# Nanobody replacements against S-ribosylhomocysteine lyase

The target is S-ribosylhomocysteine lyase from the Terrabacteria group.

Target sequence: MKKEVTVESFELDHTIVKAPYIRLISEEVGPKGDIITNFDIRLIQPNENAMDTAGLHTIEHLLAKLIRQRIDGLIDCSPFGCRTGFHMIMWGKQDSEKIAQVIKSSLEEIAEGITWEDVPGTTIESCGNYKDHSLHSAKEWAKLILSQGISTDAFERKPI

Starting nanobody, numbered sequentially along the chain: QVQLQESGGGLVQPGGSLRLSCSASGSIFRINTMGWYRQALGKQRELVANIRSRGGTFYIDSVKGRFTISRDNAKNMVYLQMNSLKPEDTAVYFCNADATLPGDPDREYFYWGQGTQVTVSS

Predicted complex (target, then binder):
Amino acid sequence: MKKEVTVESFELDHTIVKAPYIRLISEEVGPKGDIITNFDIRLIQPNENAMDTAGLHTIEHLLAKLIRQRIDGLIDCSPFGCRTGFHMIMWGKQDSEKIAQVIKSSLEEIAEGITWEDVPGTTIESCGNYKDHSLHSAKEWAKLILSQGISTDAFERKPI
Amino acid sequence: QVQLQESGGGLVQPGGSLRLSCSASGSIFRINTMGWYRQALGKQRELVANIRSRGGTFYIDSVKGRFTISRDNAKNMVYLQMNSLKPEDTAVYFCNADATLPGDPDREYFYWGQGTQVTVSS
């Protein structure tokens, strides 16, 4: 039996996308019928810039909490290795515009309301690199991303 | 287990005011953030306001200057004072709390109330 194997991230032409955006990558159906939806949360224009590790790390920890406060079904939201965004994995079918609103609202709270005490998992016990955090950097990235607008389309800017 | 109980919803004319209350009870180690979310008919649930245990607040733009969130940590209560209400504020309002339990004080869980209807009728 032949298995068809694709790596979706290698099939995207990163030179034609216009960040920041939310992109539906795929909907996967498991052997028992459960649906997993994958999103590309691209915050930084690929090959032009990347988030610093400390800012990215703090945003990762905050998004884990802030997304769960806004929508059910988050499995994980992990940074891309290139530090331009996040891979977001959800239970069930998901609406890209709803996901974009969730990300926008989360970044707005980072920019305006979050304090260091609100950042989860910042101890040597709860974090694998607990010294590599910057709430200041996280807030500055959030402000910049919001000023550019988060598009519901990866190729043609439709900011919300 | 943590239970959230809302009260204070109702029918009000445009320009009117309502005050929502929410109490948290049950087996609680710590309550961090409390907040209010709303869902209008046929729409997605949206954040309205959050308040941190140390008092820091966040409001969405559409309610800034009209709504005030406050909390009483000793009573595990959160309040939403809603002034200058508009028809677009019509929704079911849900209380939310980010809390930890005595058996696992480092793991946060999100709890939701059953909701209270706010209707602003012109």

All structures and binding outcomes here are computed, not measured.

## R52A + R54F + F58I

What happens when the binder's CDR2 trades two arginines and a phenylalanine for nonpolar replacements?

Result: The variant ranks far below the baseline, the starting design, and has no reliable pose. In the baseline, Arg52 forms salt bridges with target Glu109 and Asp118, Arg54 pairs with target Glu117, and Phe58 rests on target Glu108, Glu109 and Glu112. Stripping positive charge from this acidic surface is plausibly costly, but the three effects cannot be separated.

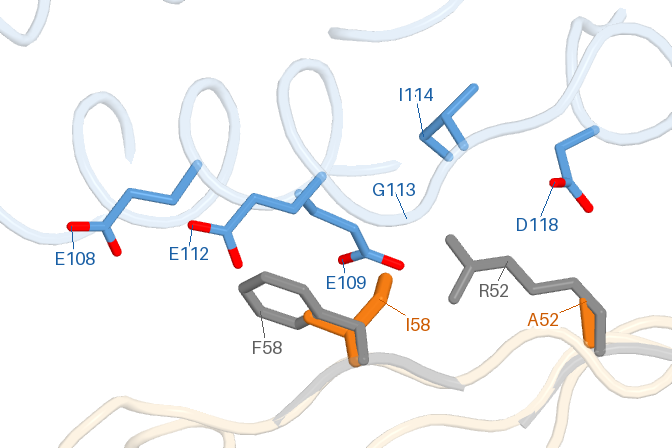
R52A + F58I, laid onto the earlier pose near target Glu109, Glu112 and Asp118, with old side chains gray, new ones orange and target residues blue. Each close-up shows one of several predicted models, with close polar atoms joined by dashes; only those that persist from model to model count as bonds in the text.

## T57S + F110Y

How does the binder respond to losing a methyl group in CDR2 and gaining a hydroxyl in CDR3?

Result: The pair is predicted to be neutral, so the baseline stays. Thr57 only grazes target Gly113, and Ser57 makes no lasting contact. Phe110 lies against target Lys65, Arg68 and Gln69, whereas Tyr110 packs on Lys65 and hydrogen-bonds to Gln69. Binder Tyr37 loses its bond to the Gln69 backbone while Thr33 gains one to target Asp118, so gains and losses may cancel.

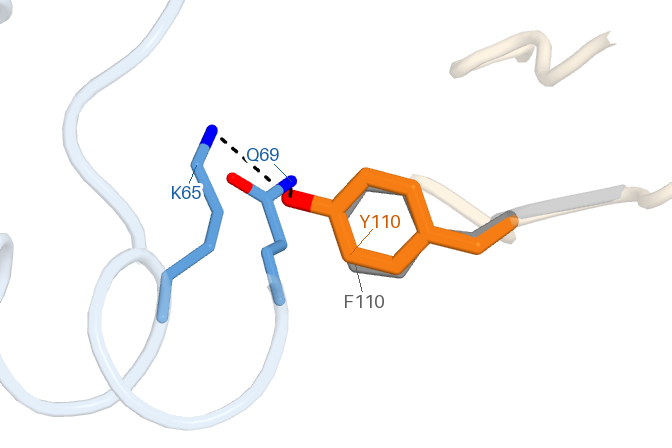
F110Y beside target Lys65 and Gln69, with the old binder laid onto the new pose.

## T57F

What does an aromatic ring do at binder position 57?

Result: The ranking is essentially unchanged, and the replacement is not kept. Like threonine, phenylalanine merely brushes target Gly113, suggesting a position at the edge of the interface. Binder Arg52 adds packing on target Gly113 and Ile114 without evident benefit.

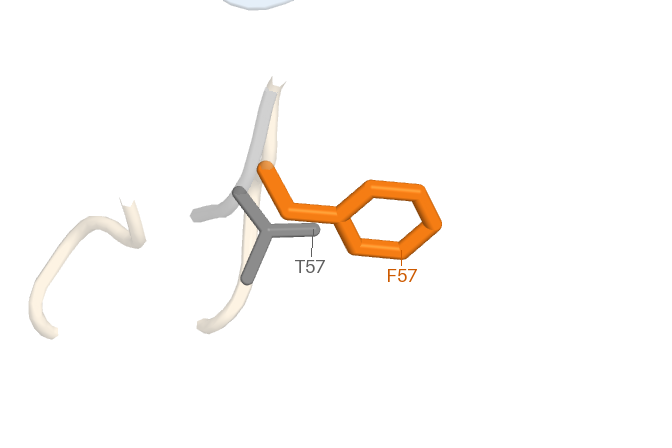
T57F, with no target residue close enough to be drawn.

## F58L + F110Y

What follows when two binder phenylalanines become leucine and tyrosine?

Result: This variant is far inferior by the score, and its placement is uncertain. Tyr110 is tolerated alongside T57S, so suspicion falls on Leu58. The flat ring of Phe58 may cover the carbon stems of the target's glutamates better than a branched side chain can.

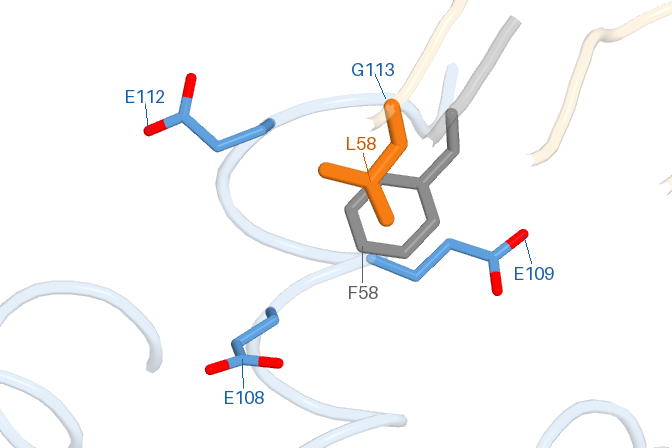
F58L near target Glu108, Glu109, Glu112 and Gly113.

## N50Q + R52V

How does CDR2 fare with a longer amide at 50 and a short, branched side chain at 52?

Result: The replacements are predicted to be strongly deleterious, and no dependable pose emerges. In the baseline, binder Asn50 and Arg52 both engage target Glu109. Valine can supply neither a salt bridge nor a side-chain hydrogen bond, and glutamine's extra length may misplace the amide. Either could be responsible.

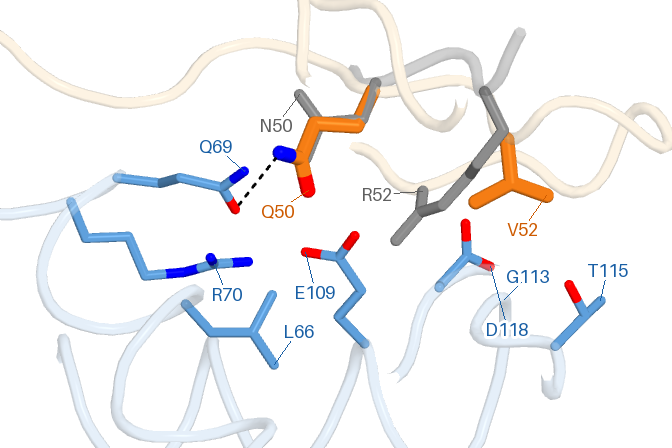
N50Q + R52V near target Glu109, Gly113 and Asp118.

## R52Y

What is the effect of tyrosine in place of the binder's Arg52?

Result: The modelled interaction gets stronger, and this variant becomes the baseline. The salt bridges to target Glu109 and Asp118 disappear, but Tyr52 hydrogen-bonds to Glu109 and packs on both residues as well as target Gly113 and Ile114. Binder Thr33 gains a bond to Asp118, and Tyr37 and Asn96 bond to target Gln69. Position 52 apparently needs no positive charge if a polar ring can cover this patch.

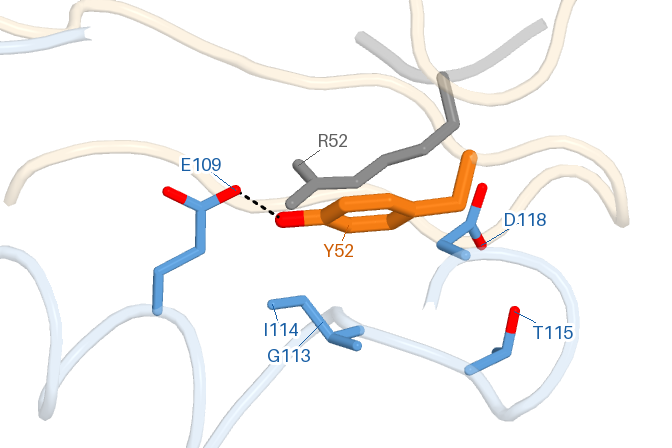
R52Y among target Glu109, Gly113, Ile114 and Asp118.

## N50D + S53T + F58M

What comes of placing aspartate, threonine and methionine in CDR2?

Result: The variant ranks much lower, with no trustworthy pose. Asp50 puts a negative charge where Asn50 bonds to target Glu109, and flexible Met58 replaces the ring lying on the target's glutamates. Both are plausible liabilities. Ser53 has only faint contact with target Glu117 and Asp118, and its replacement's role is unclear.

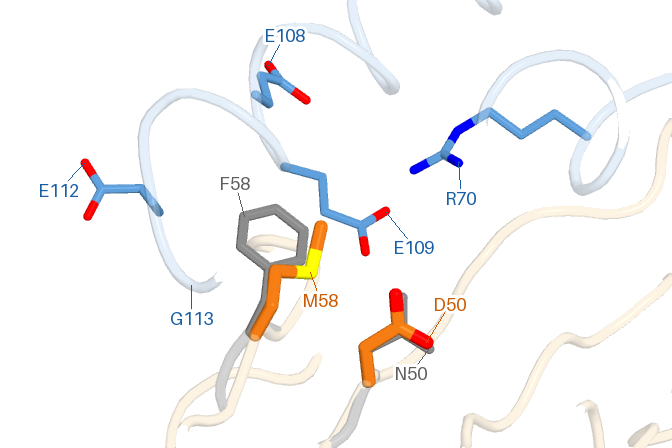
N50D + F58M, laid onto the earlier pose near target Glu108, Glu109 and Glu112.

## Y52T + D98S

How do small hydroxyl side chains perform at 52 in CDR2 and 98 in CDR3?

Result: The modelled interaction becomes much weaker, and the binder cannot be placed with confidence. Threonine probably lacks the reach to cover the Tyr52 patch, while serine cannot reproduce the salt bridge from binder Asp98 to target Lys65. The variant does not show which loss matters more.

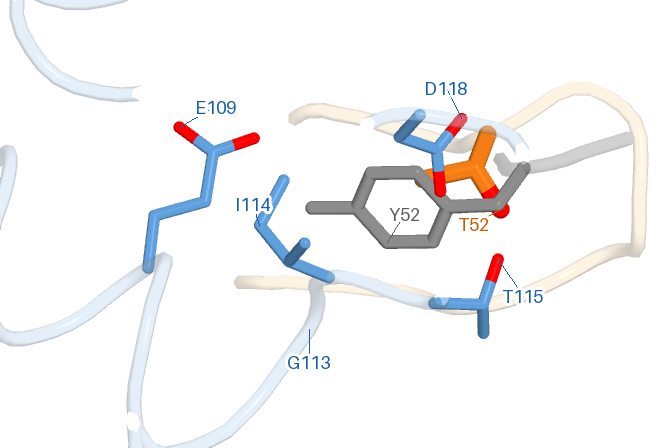
Y52T near target Glu109, Gly113, Ile114 and Asp118.

## N50F + Y52G + D106Y

What if CDR2 carries its ring at 50, with glycine at 52, and CDR3 gains a tyrosine?

Result: By the score, this combination is far inferior, and it yields no reliable pose. Neither Phe50 nor Gly52 has a side chain that can hydrogen-bond to target Glu109. Binder Asp106 packs on target Thr123 close to the like charge of Glu125, but any relief from replacing it is hidden by the overall loss.

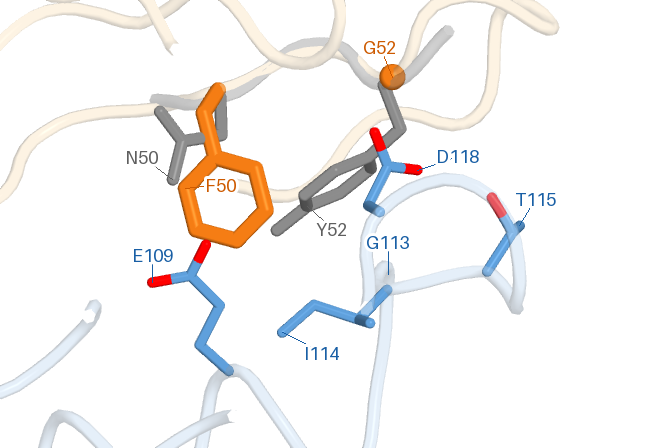
N50F + Y52G, laid onto the earlier pose near target Glu109, Ile114 and Asp118.

## Y52H + D106N

What do a smaller ring in CDR2 and an uncharged amide in CDR3 bring?

Result: The pair is predicted to be beneficial, and both replacements enter the baseline. His52 preserves tyrosine's hydrogen bond to target Glu109 and its packing partners. Asn106 only skims target Thr123, Glu125 and Ser126, and no longer sets a negative charge beside Glu125. The binder's own Glu108 gains a salt bridge to target Lys65, though Thr33 and Tyr37 lose hydrogen bonds. Reduced repulsion is a reasonable explanation, but neither replacement is tested alone.

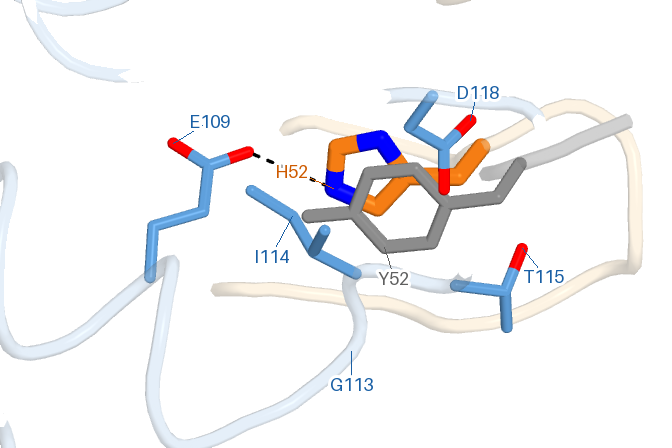
Y52H among target Glu109, Gly113, Ile114 and Asp118.

## H52N + S53R + T57A

How does CDR2 respond to asparagine, arginine and alanine at these positions?

Result: The variant falls far down the ranking and has no well-defined pose. Asn52 remains polar but lacks the ring that spreads over target Gly113 and Ile114. Arg53 might seem suited to nearby target Glu117 and Asp118, yet it does not rescue the combination and could be too bulky. Position 57, tolerant of other replacements, is a less likely cause.

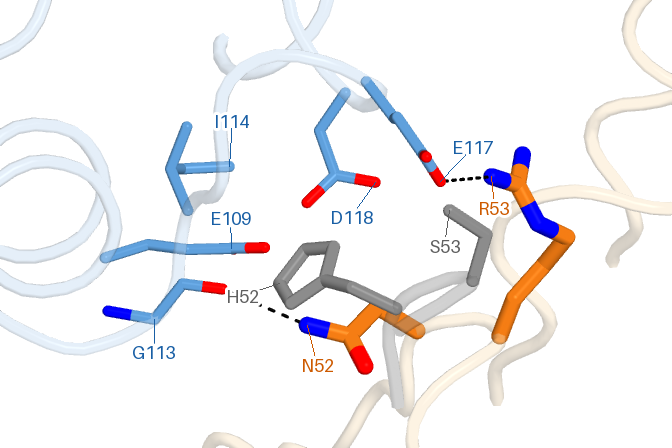
H52N + S53R near target Glu109, Glu117 and Asp118.

## S53D + G56L + F110R

What happens with aspartate and leucine in CDR2 and arginine in CDR3?

Result: A strongly deleterious effect is predicted, and the pose is unresolved. Asp53 brings negative charge toward target Glu117 and Asp118, while Arg110 brings positive charge toward target Lys65 and Arg68. Leu56 adds bulk where glycine just reaches target Gly113. Any of these could contribute.

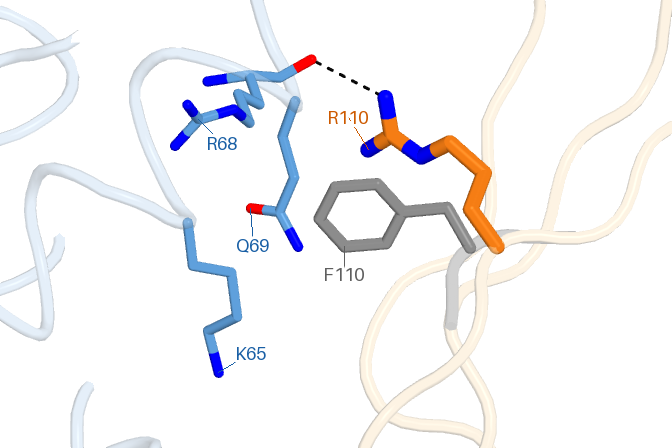
F110R near target Lys65, Arg68 and Gln69.

## F29D + N50K + E108L

What is the outcome with aspartate in CDR1, lysine in CDR2 and leucine in CDR3?

Result: The modelled interaction gets much stronger, and all three replacements join the baseline. The pose shifts. Where Asn50 bonds to and packs on target Glu109, Lys50 forms salt bridges with both Glu109 and Asp118 and hydrogen-bonds to the backbone of target Gly113. Binder His52 meanwhile lets go of Glu109 and Ile114.

Leu108 trades the salt bridge with target Lys65 for packing on Lys65 and Pro120. Binder Thr33 and Tyr37 regain their hydrogen bonds, and the Gly42 backbone bonds to target Lys98. Position 29 has no stable contact before or after. Lysine's reach and charge look well matched to the acidic patch, but the credit belongs to the set.

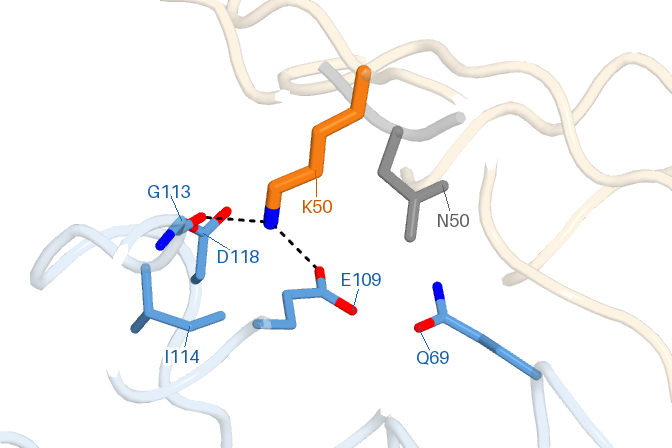
N50K among target Glu109, Gly113 and Asp118.

## D98W + T100V

How do two hydrophobic replacements in CDR3 fare?

Result: The variant ranks far below the baseline. Trp98 packs on target Lys65 but cannot form aspartate's salt bridge, and binder Phe110 loses its own contact with that lysine. Val100 gives up threonine's marginal contact with target Pro120. New hydrogen bonds from binder Thr33 and Ser53 to target Glu117 do not compensate. The missing charge pair is a likely cause, consistent with the loss seen in the variant containing D98S.

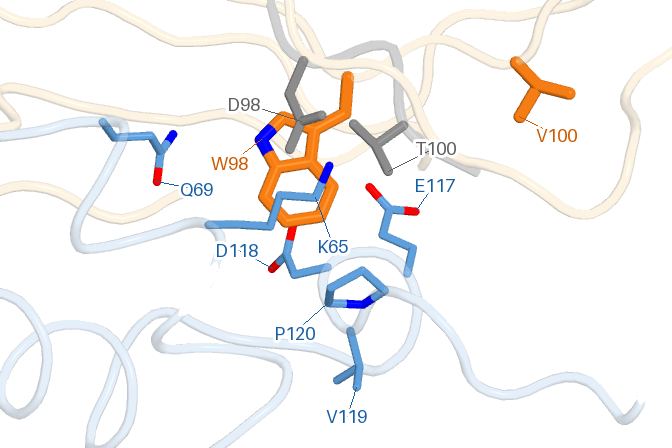
D98W + T100V near target Lys65 and Pro120.

## F58R

What does arginine do in place of the binder's Phe58?

Result: This single replacement is predicted to be strongly deleterious and leaves no credible pose, so the baseline stays. Phe58 packs on target Glu109, Glu112 and Gly113. Although arginine complements the glutamates in charge, this spot seems to call for a flat, nonpolar surface. That reading also fits the variants with isoleucine, leucine or methionine here.

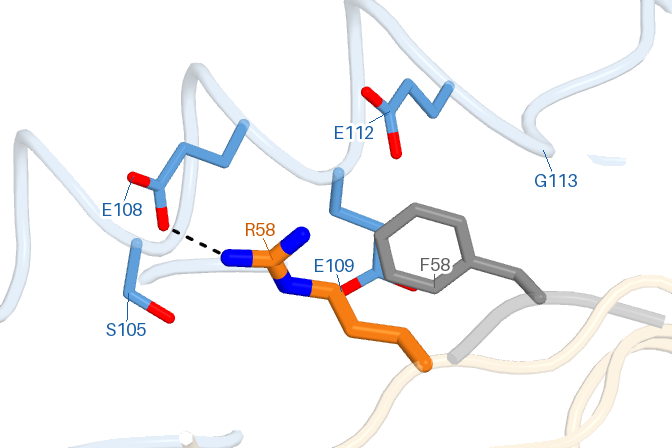
F58R near target Glu108, Glu109, Glu112 and Gly113.

## What the predictions favor

The best design carries F29D + N50K + R52H + D106N + E108L. It ranks far above the start, and its predicted interface is confident.

Final sequence: QVQLQESGGGLVQPGGSLRLSCSASGSIDRINTMGWYRQALGKQRELVAKIHSRGGTFYIDSVKGRFTISRDNAKNMVYLQMNSLKPEDTAVYFCNADATLPGDPNRLYFYWGQGTQVTVSS

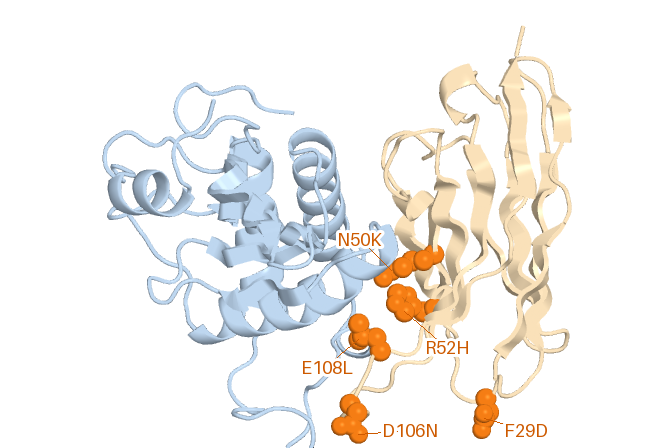
The whole final complex, with the target pale blue, the binder pale orange and side chains that differ from the start shown as orange spheres.

At the target's acidic patch, the predictions favor a long, positive side chain at binder position 50, bridging helical Glu109 and Asp118, with phenylalanine at 58 covering Glu109, Glu112 and Gly113. Position 52 does well with a polar ring, and His52 ends up against target Glu117.

Around target Lys65, they favor a negative charge at binder position 98, an aromatic ring at 110 and, as part of a combined change, leucine at 108. Uncharged Asn106 accompanies a gain near target Glu125.

Unchanged binder residues add support. Thr33 bonds to target Asp118, and the Pro102 backbone bonds to target Gly121, Thr122 and Ser126. In the framework, Tyr37 and Trp112 meet target Gln69, and Arg45 pairs with target Asp72. Binder position 57 appears permissive.

The predictions argue most directly against replacing Phe58. Combined variants also warn against small side chains at 52, removing the charge at 98, and placing like charges opposite the target's charged patches.